# Shaping a minibinder for a deazaflavin-dependent oxidoreductase

A tryptophan stands out on the target's N-terminal helix, its broad ring marking one edge of the binding site. Beyond it lie a row of leucines, several loops and another hydrophobic helix. The target is a nitroreductase family deazaflavin-dependent oxidoreductase from Actinomycetes, and the binder is an 87-residue protein with four helices.

Target sequence: MKAAWLGLLKHSLNRVTVPLARSGRGPFALVRHVGRRSGRPYETPLLLARLGDDFVAELTYGPDVDWYRNVVAAGHCQVITGGIVHEIDRIEILPADDGLRAFGNPAAVVLRLLRRRDFRLLHVATTQSGMP

Starting binder: NGNASNFQIAALLFAVAIDKLGQDPSYTKKDILKLAKKIYDLVYSEAKNKREKKQAKKLYKAAQKEIKDLTKENFDAFAKAFDEIFQ

All structures and changes in binding described here came from prediction, not experiment.

In the starting design, binder helix 1 ran through the site, meeting target residues that included Leu13, Phe28, Leu47, Tyr61 and Val110. Helix 2 lay against the target helix bearing Pro106 and Leu113, while helices 3 and 4 met the stretch from target Trp5 to Val16. Each candidate carried one mutation made on the running best and was compared with that design.

## L70F

L70F, in the loop between binder helices 3 and 4, gave a poorer predicted binder. Leu70 had rested against target Met1 and Trp5. A phenylalanine might seem a natural partner for tryptophan, but the model could not place this candidate reliably. The rigid ring may have been hard to accommodate, although there were no dependable contacts to confirm this. Leu70 stayed.

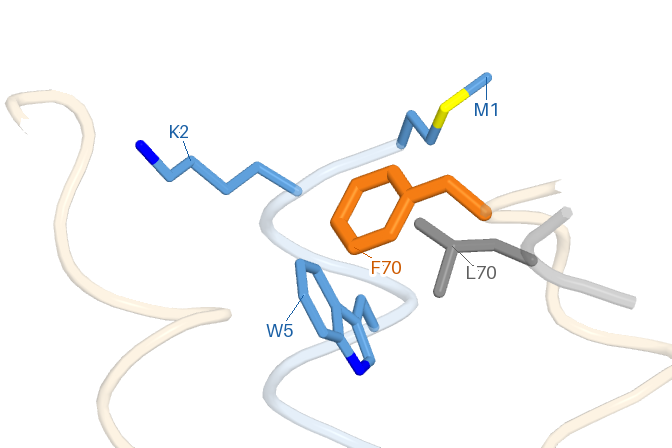
L70F laid onto the earlier design's pose near target Met1 and Trp5, with the old side chain gray, the new one orange and target residues blue. Throughout, dashed lines are the polar contacts of just the one model drawn; the text counts only contacts that most of the models share.

## A17R

With A17R in helix 1, the candidate was less likely to bind, by the model. Binder Ala17 had sat against target Leu114, and with arginine there the binding arrangement became uncertain. A long, charged side chain was probably ill suited to a spot where a methyl group met a leucine. The mutation was dropped.

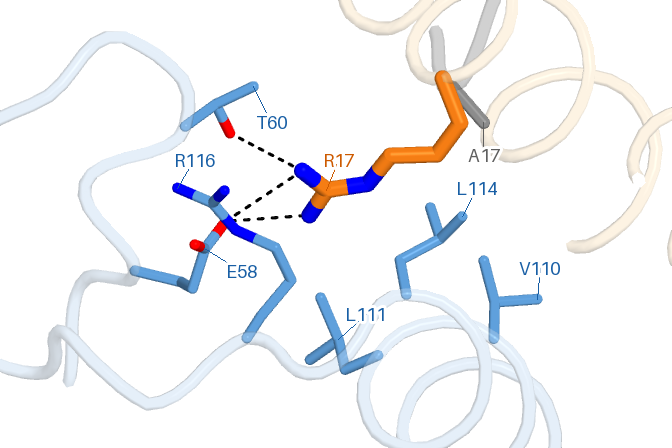
A17R among target Glu58, Thr60, Val110, Leu114 and Arg116.

## F75S

F75S, in helix 4, gave a better predicted binder and became the running best. Binder Phe75 had leaned on target Leu8 and Leu9, whereas serine only grazed Trp5 and Leu8. Losing hydrophobic contact does not itself explain a gain. One possibility is that the bulky ring had kept helix 4 from settling comfortably against the target helix.

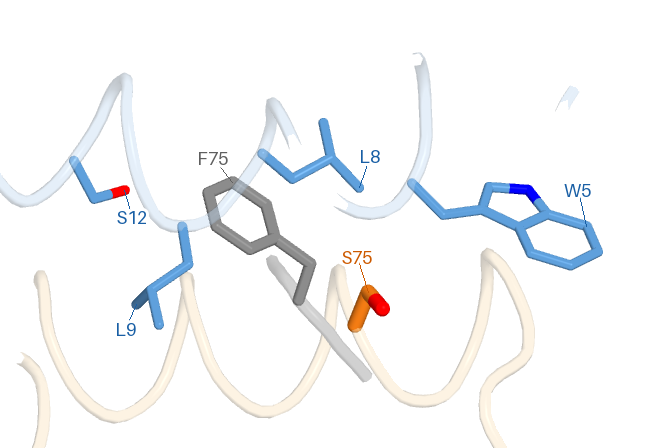
F75S beside target Trp5, Leu8, Leu9 and Ser12.

## D19T

The candidate carrying D19T in helix 1 was a poorer predicted binder. Binder Asp19 had touched target Leu9, and threonine reached both Leu6 and Leu9. Binder Ile18 and Glu66 also met target Trp5, the glutamate through a hydrogen bond. These additions leave the decline unexplained, a reminder that extra contacts need not improve a design. Asp19 was retained.

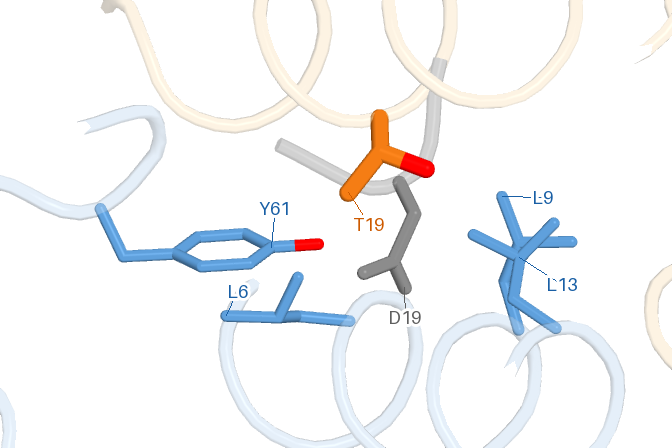
D19T with target Leu6, Leu9, Leu13 and Tyr61.

## F86I

F86I, near the end of helix 4, made binding less likely in the model. Both side chains lay against target Val16, and binder Ile18 gained contact with target Trp5. The contacts offered no clear cause, though a branched isoleucine may have been a poor substitute for a flat ring. The running best still carried only F75S.

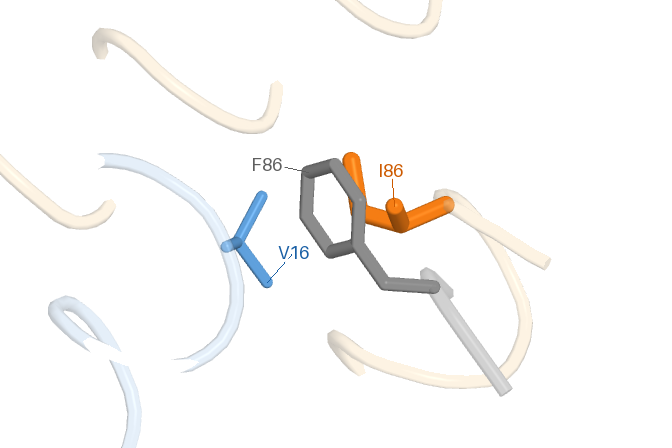
F86I next to target Val16.

## K20S

K20S in helix 1 produced a better predicted binder. Lys20 had lain along target Thr60 and Tyr61, with a hydrogen bond to Thr60 and a backbone hydrogen bond to Tyr61. Serine stayed against Tyr61 and formed a hydrogen bond with target Arg116. Binder Asp19 also reached target Tyr61, and binder Ile39 reached target Leu114.

Replacing a positive side chain near an arginine with a small hydrogen-bond acceptor plausibly eased both repulsion and crowding. The running best became F75S+K20S.

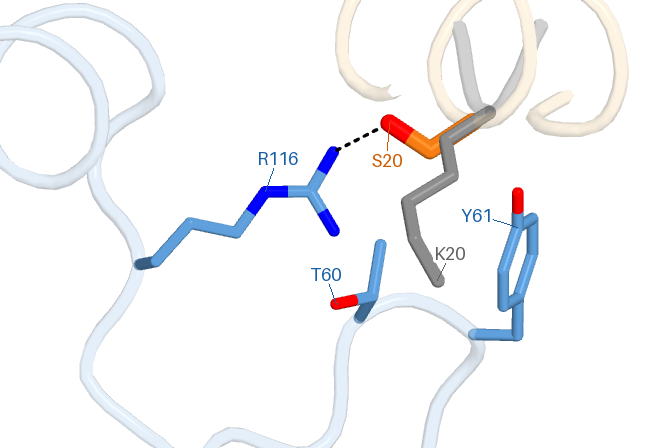
K20S with target Thr60, Tyr61 and Arg116.

## A17M

A17M left the candidate less likely to bind, by the model, and was set aside. Where binder Ala17 had met target Leu114, methionine extended to Thr60 and Val110 as well. Methionine is uncharged, so taken with the arginine result, this suggested that bulk was the trouble at this point on helix 1.

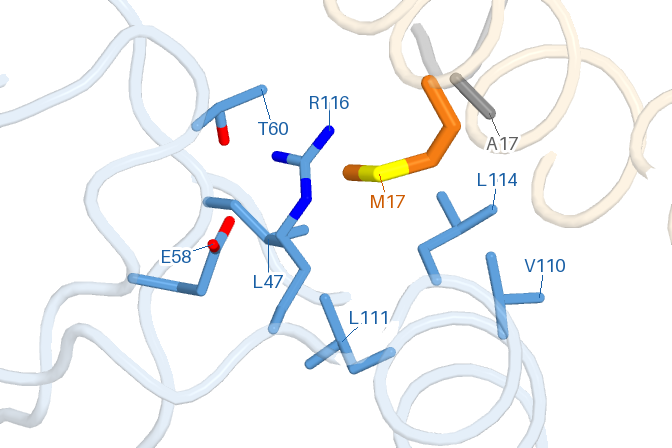
A17M amid target residues including Thr60, Val110 and Leu114.

## A17S

With A17S, predicted binding was about the same. Serine made only glancing contact with target Val110 and Leu114, in place of alanine's firmer contact with Leu114, while binder Asn6 met target Pro106. Tolerance of a small polar residue fitted the idea that size mattered more than polarity here. The running best kept Ala17.

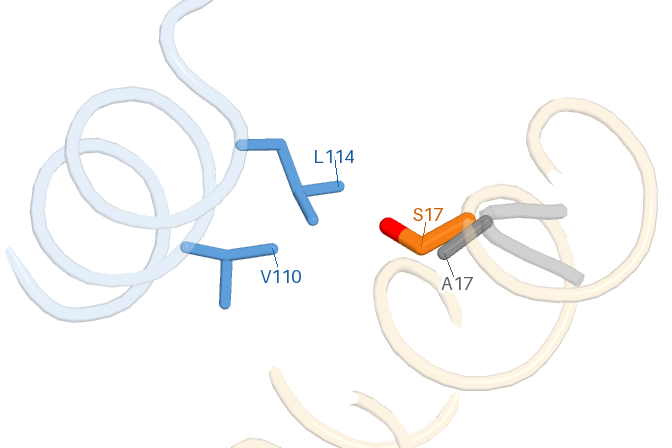
A17S near target Val110 and Leu114.

## N3H

N3H, in the binder's N-terminal loop, gave neither a better nor a poorer predicted binder. Asparagine had brushed target Arg25, and histidine brushed the neighbouring Gly26. With so little engagement either way, the position probably contributed little to the interface. The mutation was not carried forward.

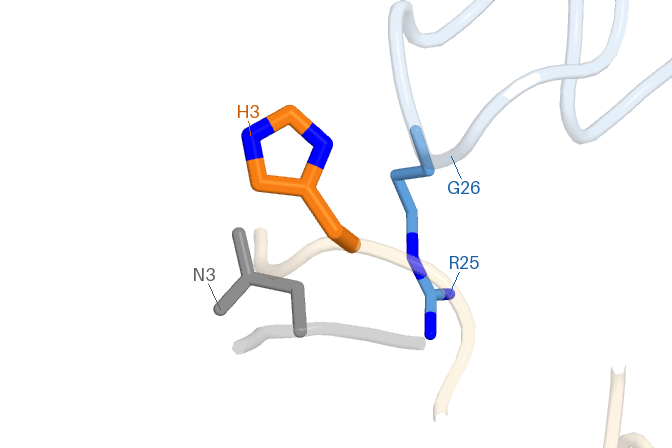
N3H beside target Arg25 and Gly26.

## L13I

L13I in helix 1 yielded a poorer predicted binder. The binder's Leu13 had fitted against target Pro106, Ala107 and Val110, but isoleucine held only Val110. Binder Ala17 and Ile39 also lost touch with target Leu114. Isoleucine has the same atoms as leucine but branches closer to the backbone, which likely spoiled the fit to this patch. Leucine stayed.

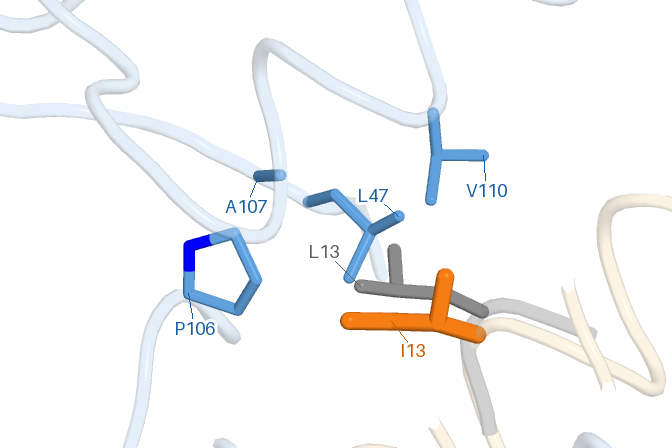
L13I with target Leu47, Pro106, Ala107 and Val110.

## Y27E

Y27E, in the loop after helix 1, made the candidate far less likely to bind, by the model. Binder Tyr27 had only skimmed target Leu114, yet with glutamate no trustworthy complex emerged. So faint a contact cannot readily explain so large a loss. The tyrosine may have supported the binder's own fold, or a charge may have been unwelcome near the target's hydrophobic helix. Tyr27 was kept.

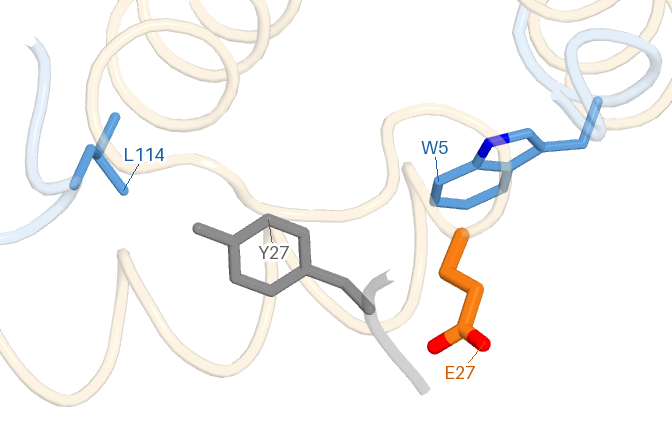
Y27E laid onto the earlier design's pose, with target Trp5 and Leu114.

## A15Q

The A15Q candidate, altered in helix 1, was a far poorer predicted binder. Binder Ala15 had hardly reached target Leu9 and Leu13. Glutamine pressed against both and formed a hydrogen bond to the Leu9 backbone, but the binder shifted on the target. Binder Asp19, Ile39 and Phe82 parted from target Tyr61, Leu114 and Leu13, respectively.

The longer side chain seems to have acted as a wedge, gaining local contact at the expense of the wider interface. The mutation was discarded.

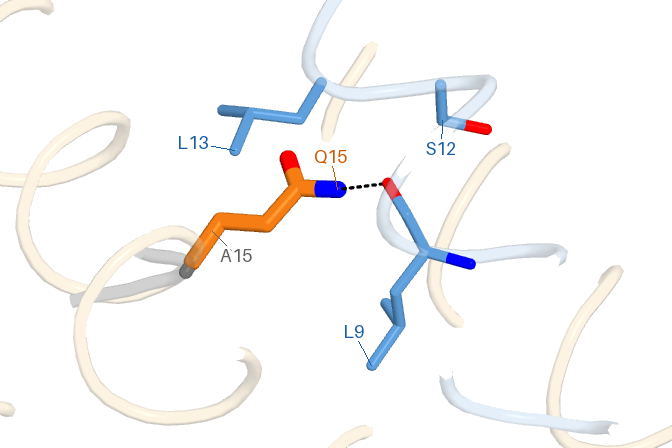
A15Q facing target Leu9, Ser12 and Leu13.

## L12S

L12S, also in helix 1, gave a far better predicted binder. Binder Leu12 had touched target Thr17 and Phe28, while serine nestled against Pro27, Phe28 and Leu47. Nearby, binder Ala4, Asn6 and Ile9 gained contact with target Gly26, Pro106 and Ala107, respectively. In exchange, binder Ala17 left target Leu114, binder Phe86 left target Val16, and the salt bridge from binder Asp83 to target Arg15 disappeared.

The smaller residue probably let the beginning of helix 1 sit closer to the target, outweighing those losses. The running best became F75S+K20S+L12S.

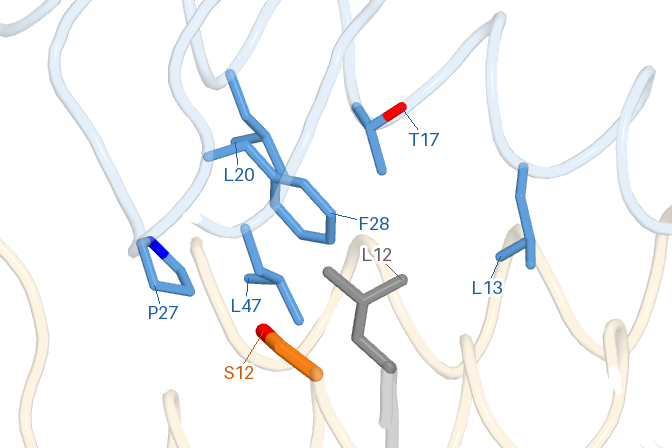
L12S among target Thr17, Pro27, Phe28 and Leu47.

## L42V

L42V in helix 2 left the modelled likelihood of binding essentially unchanged. Binder Leu42 had met target Pro106 and Val109, whereas valine met Val110. Binder Leu35 lost target Leu113 and Leu114, and binder Ile39 lost Leu113. Meanwhile, binder Ala17 regained target Leu114 and binder Glu46 reached target Pro106. The gains and losses apparently balanced, and Leu42 remained.

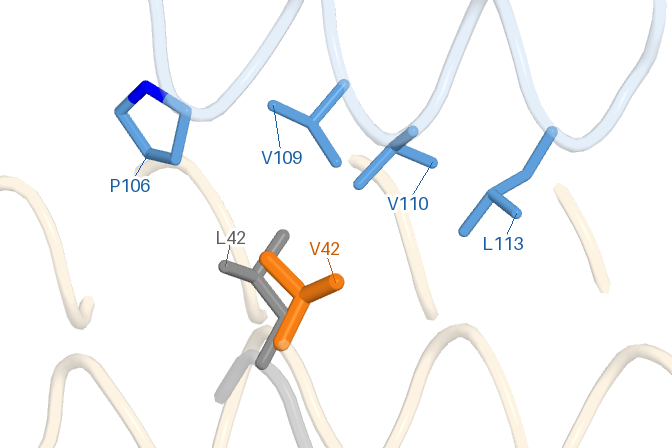
L42V with target Pro106, Val109, Val110 and Leu113.

## S12T

With S12T, the candidate was far less likely to bind, by the model. Threonine kept serine's contacts with target Pro27 and Phe28 but not Leu47. Binder Val16 came away from target Phe28 and Leu47, and binder Ile9 from target Ala107. A new hydrogen bond between binder Ser75 and target Ser12 did not compensate.

Since leucine and threonine both fared much worse than serine, the close seating of helix 1 appeared to leave no room for even an added methyl group. The binder kept Ser12.

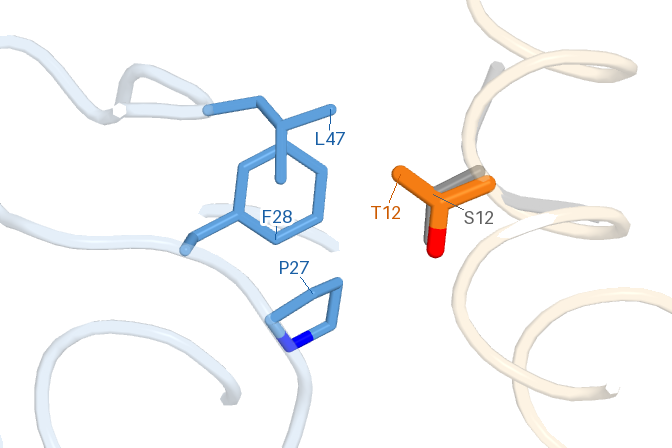
S12T against target Pro27, Phe28 and Leu47.

## E46D

E46D in helix 2 made a far poorer predicted binder. Binder Glu46 had been at the fringe of target Pro106, and aspartate contacted it more fully. However, binder Ile9 lost target Pro106 and Ala107, and binder Val16 lost target Leu47. The charge was unchanged, so geometry was the likelier cause: the shorter side chain may have altered the approach to Pro106 and unsettled helix 1. Glu46 stayed.

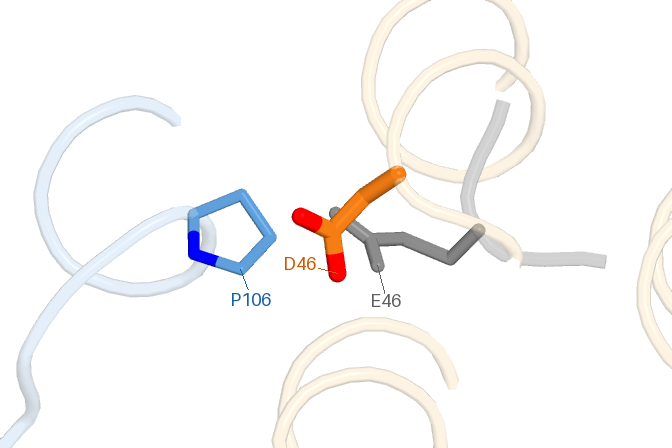
E46D beside target Pro106.

## D83A

The candidate with D83A in helix 4 was about as likely to bind as the running best, by the model. Aspartate and alanine both touched target Val16. Binder Glu46 gained target Pro106, and binder Glu66 traded target Leu9 for Trp5. The salt bridge to target Arg15 had already gone with L12S, which may explain why the charge was dispensable. The mutation was not adopted.

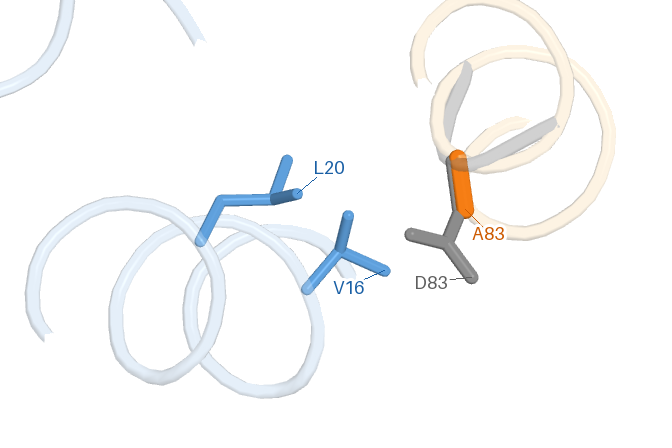
D83A near target Val16 and Leu20.

## F86H

F86H gave a comparable predicted binder and was not kept. In the running best, binder Phe86 lay against target Leu20, Gly26 and Pro27, with a backbone hydrogen bond to Arg25. Histidine retained only Leu20, while binder Phe82 gained target Thr17. A flat ring may suffice here, although the earlier isoleucine was tried in a design with different contacts, so the comparison is loose.

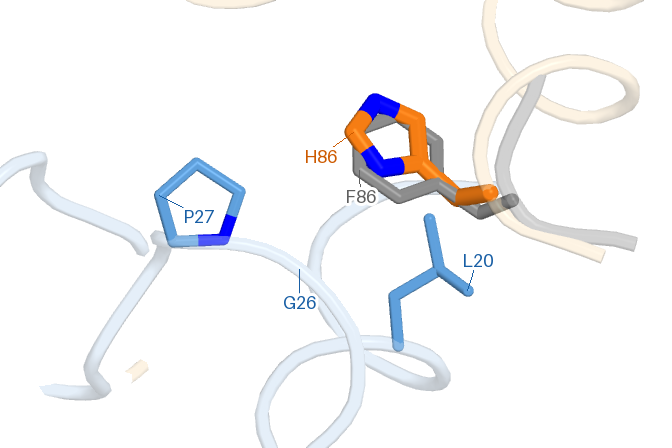
F86H with target Leu20, Gly26 and Pro27.

## The resulting design

The best design overall was L12S+K20S+F75S. It was a far better predicted binder than the start, and its interface was modelled with confidence.

Final binder: NGNASNFQIAASLFAVAIDSLGQDPSYTKKDILKLAKKIYDLVYSEAKNKREKKQAKKLYKAAQKEIKDLTKENSDAFAKAFDEIFQ

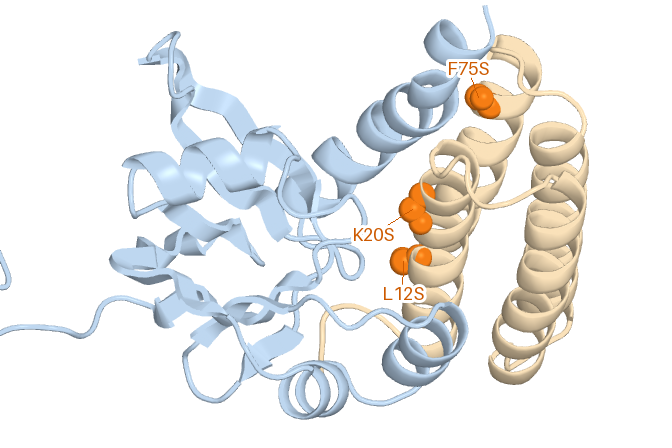
The whole final complex, with the target pale blue, the binder pale orange and the side chains of L12S+K20S+F75S as orange spheres.

## What this target wants from a binder

The predictions favored a closely seated helix 1 with hydrophobic support on both sides. In the final design, binder Ile9, Leu13 and Val16 covered the surface formed by target Phe28, Leu47, Pro106, Ala107 and Val110, with leucine preferred to isoleucine at binder position 13. Binder Leu35, Ile39 and Leu42 lined the target helix from Pro106 to Leu114. On the other side, binder Leu70 met target Trp5, and binder Phe78, Phe82 and Phe86 followed the target's N-terminal helix into the next loop.

Between these larger residues, the model favored small ones: serine above all at binder position 12, serine at 20 and 75, alanine at 15, and alanine or serine at 17. Polar contacts accompanied this fit, with binder Ser20 hydrogen-bonded to target Arg116 and binder Asp19 to target Tyr61 and the Lys10 backbone. Binder positions 3, 42 and 83 tolerated the substitutions tried, and position 86 accepted histidine.

The predictions argued against added bulk at binder positions 12, 15, 17 and 70, and against threonine at 19 or isoleucine at 86. They also favored keeping binder Tyr27 and Glu46, where the replacements tried were very costly even though the original residues scarcely reached the target.